The target is ISAfe9, a transposase from Rickettsia.

Target sequence: MTEKYHGNYNGKQLRCLQKRLKQWRAEHGKDKPVIFLQNILPGKQSQSDWSNMNQLGICIGGKPYPHLLFHFMLPYSCWETFSICHSESFDTLASGFEKAVWELGGVLPEHRTDNLSAATKQCGNSRQFTEKWQELLGYYDVAPSRNNPGVSHENGSVEKSHDTFKQAVKQHLLLRGSRNFVDLKAYELFLTQIKEKRNSCRKEKLAEELVYLKELPIRKWNAPTILSVRVNPSSTVSILSVAYLCLVA

Starting minibinder sequence: MKLKVIVRYPTKKGEIVEKEYEADDLEEAFEIIESALSKVKEDFTLTFEYDKNTGILTVDIEGDNFLLN

Modelled complex:
């Protein structure tokens, strides 16, 4: 938290800002998994969740920017990453999961998501994981789960009693003093800086967890379709027709 | 769902120009691309990248002395 004030602060300004930070921490807690989480085993499960960011009142170029965050984390180390998204669809869940595991550099045996609507469907009196979610996770050799790994019932949700990424964003917005960003890239950088700062405190436990990662396949399950074609003026229509059919499939 | 069609091509000076279009579906997107290419007299390479989840179709055009409409 050094140099968060920027500029030429005097003692009164620093003391005032320190009081605001104390109040912020007392209200929102800390970002560490603290002592309650020592029963969580490394390398067992990754987790994801959706966060609705609309209440934060973010504006891009002066215009309101409604959005969600897909948030991915490892419960032992608390390593985390995110993706900005605009729906809770399966496609968004799949893209967020893939971005996260490729950023992490591997997968763990299980993955839990709290957003059951994108990963499950109602079948009679029970909920089941969708075939697409099972297919995606199976591609990575990951089992879907609804249970937290290796914890007693007193600690069933590791992030419920601690800072979440959303709460950290709220706190940094208060320090920034503005919810307006000049463009989307500036907002993405703001979020990324918060994420990197939080992850920097987790290096030791992350290193323990990285040894459990299983290798990623050569390519993503949901890679965009890429097609290159050579065209001459006499064949432009026919070649474009073939390209169209390839992209529709 | 509306598609965003991004067409990238080099100018005669070698600078990359990006044009953005909107289309109702892939059929309209390809009509836009075909129309833009109707005046090209030389061979060229098209590289498509289509992300059906975001609805973004990117088309990179590589060729010499190239003008789009």
């Amino acid at each position: 938290m050094t140099e968060k004030y920027h500029g030429n602060y005097n003692g009164k300004q620093l003391r005032c800002l320190q009081k605001r930070l104390k109040q912020w921490r007392a209200e929102h807690g800390k970002d560490k998994p603290v002592i309650f989480l020592q029963n969580i085993l490394p390398g067992k499960q990754s987790q994801s969740d959706w966060s609705n960011m609309n209440q934060l009142g973010i504006c891009i170029g002066g215009k309101p920017y409604p959005h969600l965050l897909f948030h991915f984390m490892l419960p032992y180390s608390c390593w985390e990453t995110f993706s900005i998204c605009h729906s809770e669809s399966f496609d968004t869940l799949a893209s967020g999961f893939e971005k996260a595991v490729w950023e992490l550099g591997g997968v763990l045996p299980e993955h839990r998501t709290d957003n059951l609507s994108a990963a499950t469907k109602q079948c009679g009196n029970s909920r089941q994981f969708t075939e697409k979610w099972q297919e995606l996770l199976g591609y990575y050799d990951v089992a879907p789960s609804r249970n937290n790994p290796g914890v007693s019932h007193e600690n069933g949700s590791v992030e419920k009693s601690h800072d979440t990424f959303k709460q950290a964003v709220k706190q940094h917005l208060l320090l920034r003093g503005s919810r307006n960003f000049v463009d989307l890239k500036a907002y993405e950088l703001f979020l990324t800086q918060i994420k990197e700062k939080r992850n920097s405190c987790r290096k030791e436990k992350l290193a323990e967890e990285l040894v459990y990662l299983k290798e990623l396949p050569i390519r993503k399950w949901n890679a965009p379709t890429i097609l290159s074609v050579r065209v001459n003026p006499s064949s432009t229509v026919s070649i474009l027709s073939v390209a169209y059919l390839c992209l529709v499939a | 769902m509306k598609l965003k069609v991004i067409v990238r091509y080099p100018t005669k000076k070698g600078e990359i120009v990006e044009k953005e279009y909107e289309a109702d579906d892939l059929e309209e997107a390809f009509e836009i691309i075909e129309s833009a290419l109707s005046k090209v007299k030389e061979d060229f390479t098209l590289t498509f990248e289509y992300d059906k989840n975001t609805g973004i179709l990117t088309v990179d055009i590589e060729g010499d002395n190239f003008l789009l409409n």

All structures and outcomes here are computed predictions, not measurements, and real binding may differ.

## Round 1: E34K

Glu34, in the binder's first helix, rests against target Leu240. What does reversing its charge with E34K do?

Result: The variant is predicted to bind worse, and the starting design remains the baseline. It cannot be placed reliably on the target, and the old contact with an uncharged leucine does not explain the loss.

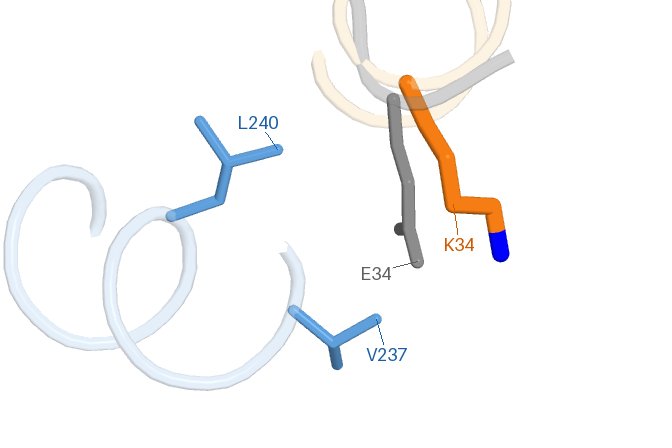
E34K near target Val237 and Leu240, with the old side chain gray, the new one orange and target residues blue. Only one of the repeated predictions is pictured each time, with dashes for its possible hydrogen bonds; the text follows the consensus of the predictions, so the two can differ.

## Round 2: D43W

Binder loop residue Asp43 touches target Asn232. How does a large aromatic side chain, D43W, fare here?

Result: Predicted binding is worse, with no dependable model of the complex. Tryptophan may be a poor match for this polar neighbor.

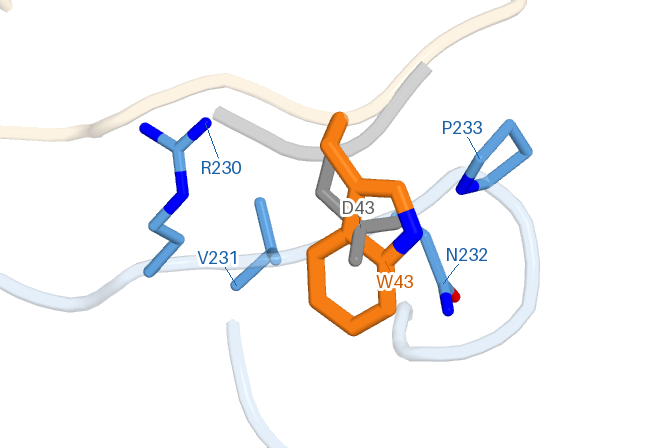
D43W with target Arg230, Val231, Asn232 and Pro233.

## Round 3: F48W

Phe48, in the binder's third strand, forms a backbone hydrogen bond with target Leu227 and packs against Ala243 and Leu247. What follows from enlarging its ring with F48W?

Result: This design is expected to bind worse, and its placement is uncertain. The space between the target's strand and helix may be too tight for tryptophan.

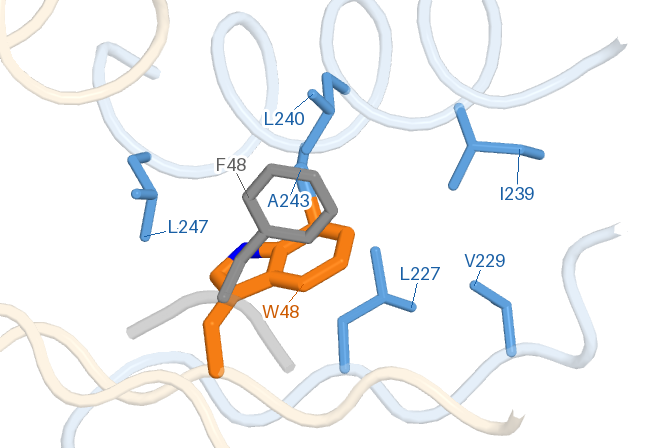
F48W with target Leu227, Ala243 and Leu247.

## Round 4: E34M

What if E34M replaces the binder's glutamate beside target Leu240 with a flexible, hydrophobic methionine?

Result: Modelled binding worsens, and no clear bound arrangement emerges. Hydrophobicity alone seems insufficient at this position.

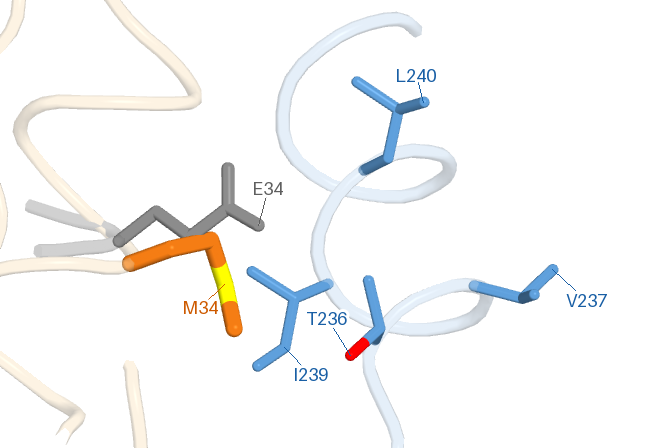
E34M with target Thr236, Val237, Ile239 and Leu240.

## Round 5: L46Y

Leu46, in the binder's third strand, pairs its backbone with target Val229 and nestles against Val229 and Val231. How does L46Y affect binding?

Result: The prediction is for worse binding, without a trustworthy complex. Tyrosine may be too bulky or too polar beside these valines.

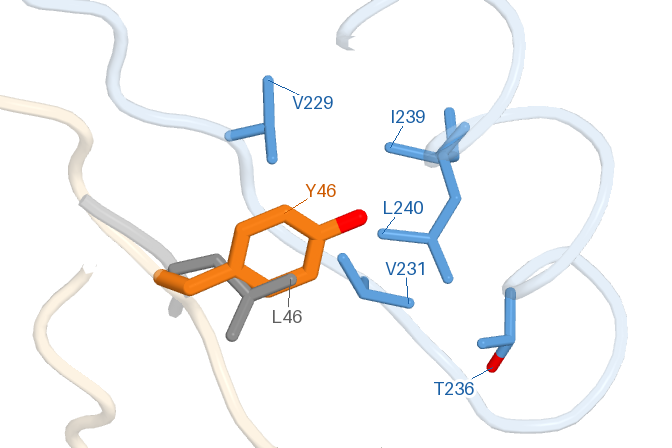
L46Y with target Val229, Val231 and Leu240.

## Round 6: F44P

On the same binder strand, Phe44 meets target Val231 through both packing and a backbone hydrogen bond. What happens with F44P?

Result: The proline variant is predicted to bind worse and has no settled position. Proline lacks a backbone NH and fits strands poorly, so it probably disturbs the pairing as well as removing the ring's packing.

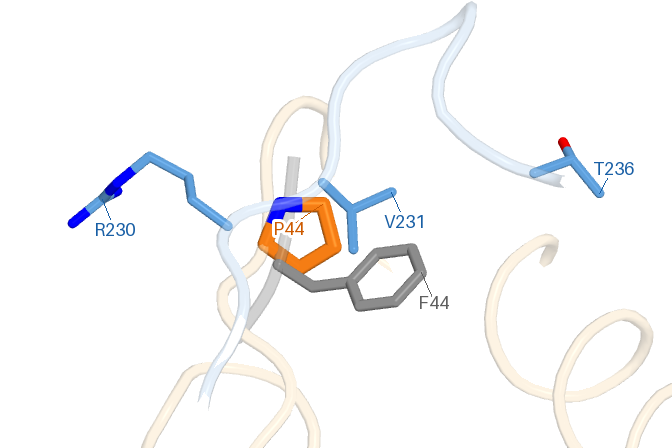
F44P with target Arg230, Val231 and Thr236.

## Round 7: E49Q

Binder strand residue Glu49 lies against target Pro224 and Ile226. Does E49Q, which keeps the shape but removes the charge, matter?

Result: It does, as computed binding is worse. The new contacts cannot be trusted, and the old ones show no reason for needing a charge.

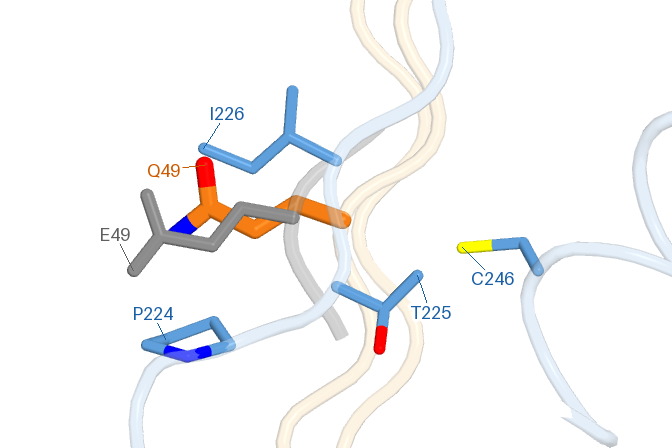
E49Q with target Pro224, Thr225 and Ile226.

## Round 8: L46N

Binder Leu46 sits against target Val229 and Val231. What comes of L46N, which brings a polar side chain of similar size?

Result: Binding is predicted to worsen, leaving the complex poorly defined. Asparagine's amide would probably give up water without finding partners among the valine side chains.

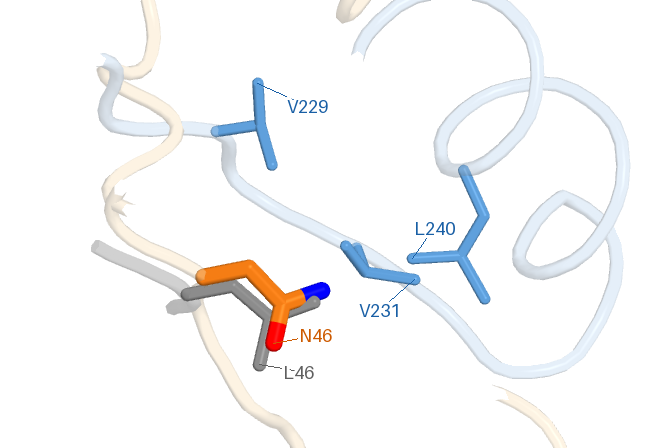
L46N with target Val229, Val231 and Leu240.

## Round 9: L46F

How do the same target valines respond when L46F swaps the binder's leucine for a nonpolar ring?

Result: This variant is also expected to bind worse, with no convincing fit. Alongside tyrosine and asparagine, it suggests that both leucine's shape and its hydrophobicity matter.

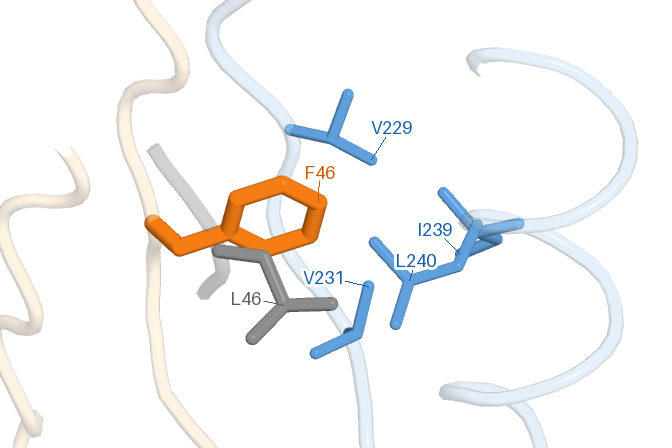
L46F with target Val229, Val231, Ile239 and Leu240.

## Round 10: F48T

The ring of binder Phe48 reaches target Ala243 and Leu247. What does a small, strand-favoring threonine, F48T, do?

Result: Worse binding is predicted, and the binder's position is unresolved. Threonine probably leaves a gap where tryptophan may have caused crowding.

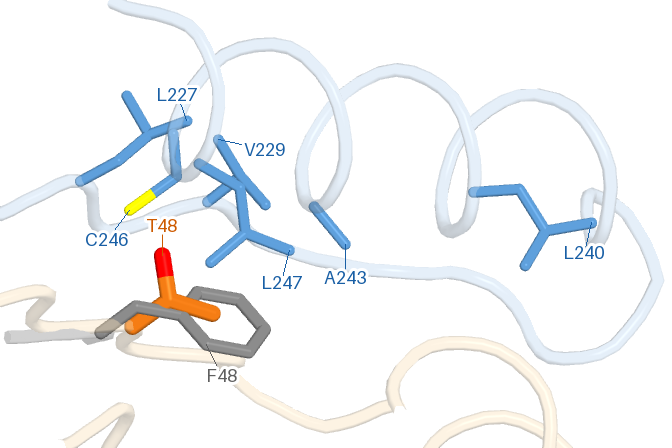
F48T with target Leu227, Ala243 and Leu247.

## Round 11: T47S

Thr47, in the binder's third strand, hydrogen-bonds to target Ser228. What is the effect of T47S, which keeps the hydroxyl but drops a methyl group?

Result: Modelled binding is worse, and the structure is too uncertain to show whether the bond survives. Threonine's branching may help keep the strand extended.

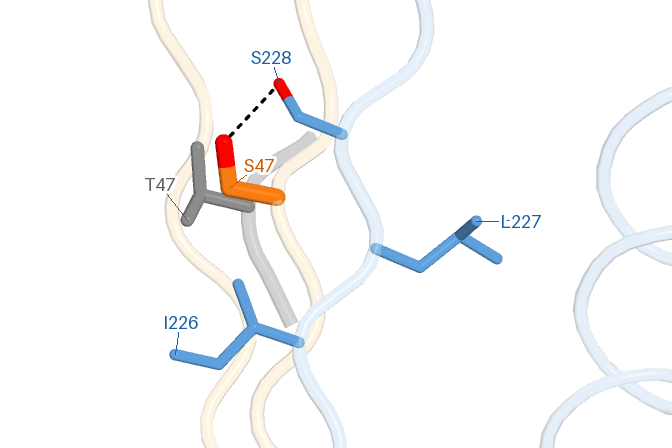
T47S with target Ile226, Leu227 and Ser228.

## Round 12: D43S

Binder Asp43 contacts target Asn232 from a loop. How does a small, neutral serine, D43S, compare?

Result: Like tryptophan, it gives worse predicted binding and no reliable placement. Since both large and small replacements lose, aspartate's charge or its influence on the loop may matter.

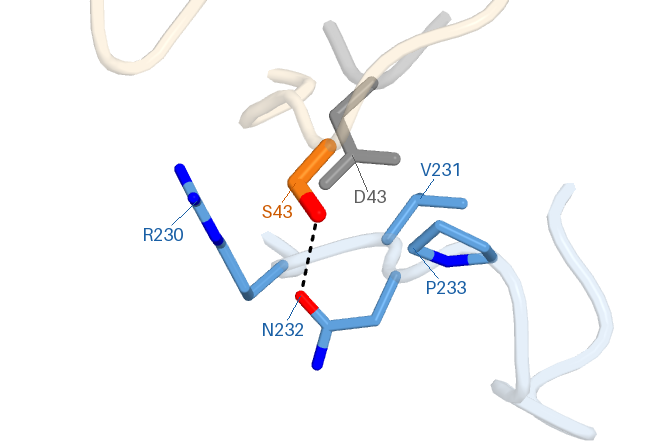
D43S with target Arg230, Val231, Asn232 and Pro233.

## Round 13: Y50W

Tyr50, in the binder's third strand, pairs its backbone with target Thr225 and leans on Leu247. What does the larger ring system of Y50W do?

Result: The design is predicted to bind better and becomes the baseline. Trp50 keeps both contacts, and binder Ile33 now meets target Leu240. The broader ring may cover Leu247 more fully.

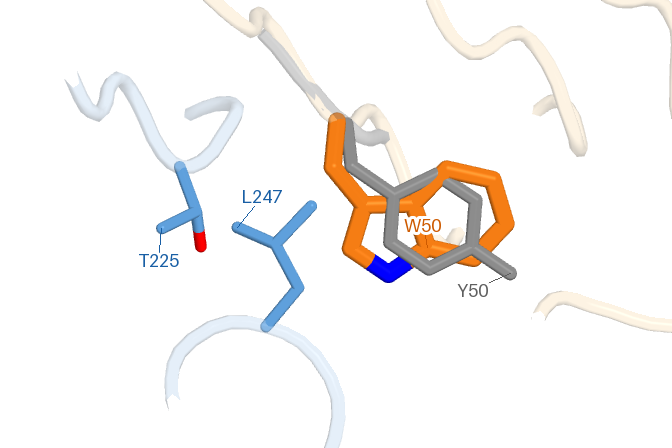
Y50W with target Thr225 and Leu247.

## Round 14: K41I

Binder loop residue Lys41 only grazes target Pro233. What happens when K41I makes it hydrophobic?

Result: Predicted binding is about the same, so the change is not kept. Isoleucine also just brushes Pro233, probably too lightly for its chemistry to count.

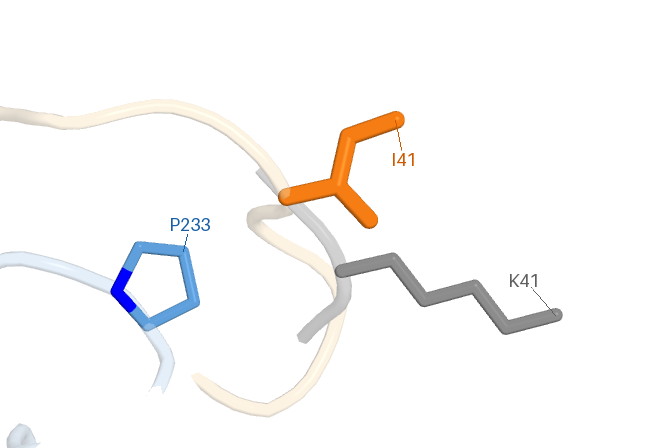
K41I with target Pro233.

## Round 15: F30I

Phe30, in the binder's first helix, fits against target Leu240, Ala243, Tyr244 and Leu247. How does a smaller, branched side chain, F30I, perform?

Result: It is expected to bind worse than the baseline, with no credible complex. Isoleucine probably cannot span this hydrophobic helix face as the ring does.

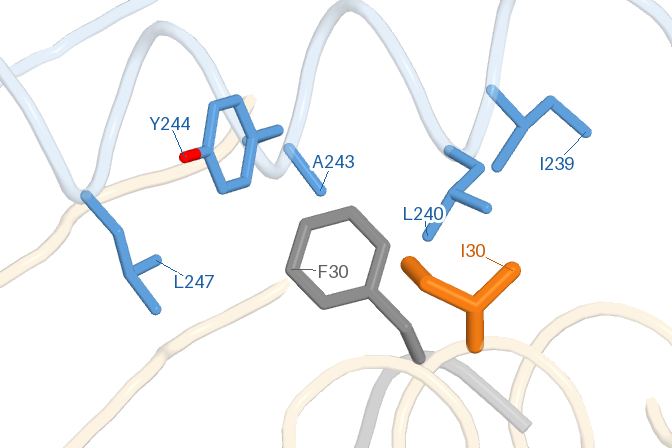
F30I with target Leu240, Ala243, Tyr244 and Leu247.

## Round 16: E34V

In the current baseline, binder Glu34 touches target Val237 and Leu240. What does a short, nonpolar valine, E34V, do?

Result: Computed binding is essentially unchanged, and Glu34 stays. Val34 retains only Leu240, which gains contacts from binder Leu46 and Phe48 but loses Ile33. These shifts may cancel out. Lysine and methionine were tried without Trp50, so the difference could reflect either the side chain or the baseline.

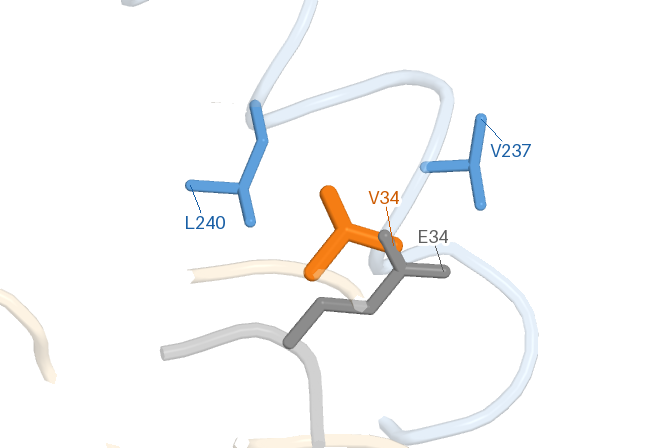
E34V with target Val237 and Leu240.

## Round 17: F30Y

F30Y adds a hydroxyl to the binder ring facing target Leu240, Ala243, Tyr244 and Leu247. How does binding respond?

Result: It is predicted to worsen, and the variant's placement is doubtful. The hydroxyl may crowd this patch or be buried without a partner. Together with F30I, this suggests a preference for a plain ring.

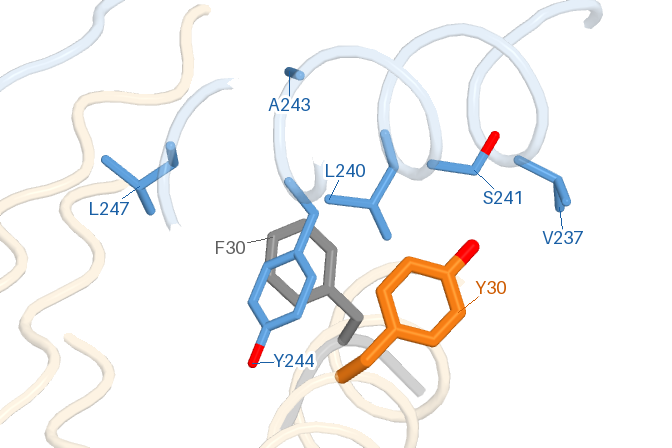
F30Y with target Leu240, Ala243, Tyr244 and Leu247.

## Round 18: D51Y

Asp51, in the binder's third strand, rests on target Pro224. What happens when D51Y trades its charge for an aromatic ring?

Result: The design is predicted to bind far better and becomes the baseline. Tyr51 packs against target Asn222 and Pro224, while binder Glu49 loses its contact with that proline. Binder Asn53 now touches target Trp221 and hydrogen-bonds to its backbone, while its own backbone bonds to target Lys132. The ring probably suits proline better than a carboxylate does and may help seat the adjoining loop.

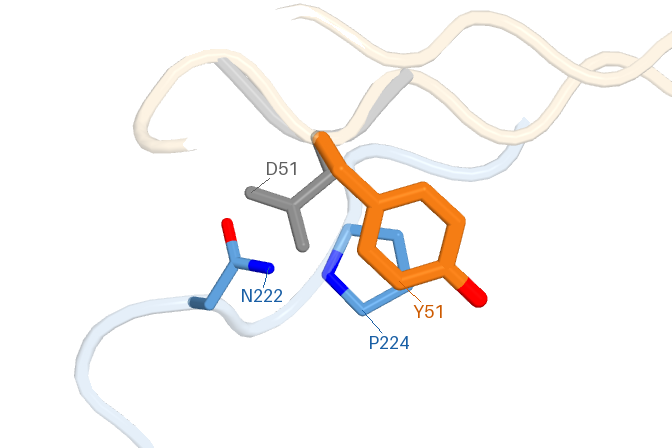
D51Y with target Asn222 and Pro224.

## What the predictions favor

The best design carries Y50W/D51Y and is predicted to bind far better than the start, with a confidently modelled interface.

Its sequence: MKLKVIVRYPTKKGEIVEKEYEADDLEEAFEIIESALSKVKEDFTLTFEWYKNTGILTVDIEGDNFLLN

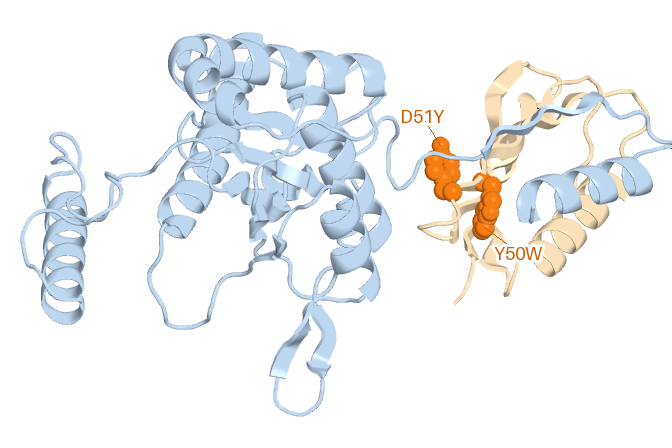
The final complex, with the target pale blue, the binder pale orange and the Y50W/D51Y side chains as orange spheres.

The predictions favor a binder strand whose positions 44, 46, 48 and 50 pair by backbone hydrogen bonds with target Val231, Val229, Leu227 and Thr225. Among the side chains tried, they prefer phenylalanine at 44 and 48, leucine at 46 and tryptophan at 50, followed by tyrosine at 51 against target Pro224. From the binder's helix, Phe30 supplies a nonpolar ring for the target's hydrophobic helix face.

They also favor keeping the binder's polar Asp43, Thr47 and Glu49. Position 41 accepts lysine or isoleucine, and position 34 accepts glutamate or, with Trp50 present, valine. They argue against proline at 44, aromatic or polar replacements at 46, resizing the side chains at 30 and 48, and, at least in the starting design, lysine or methionine at 34.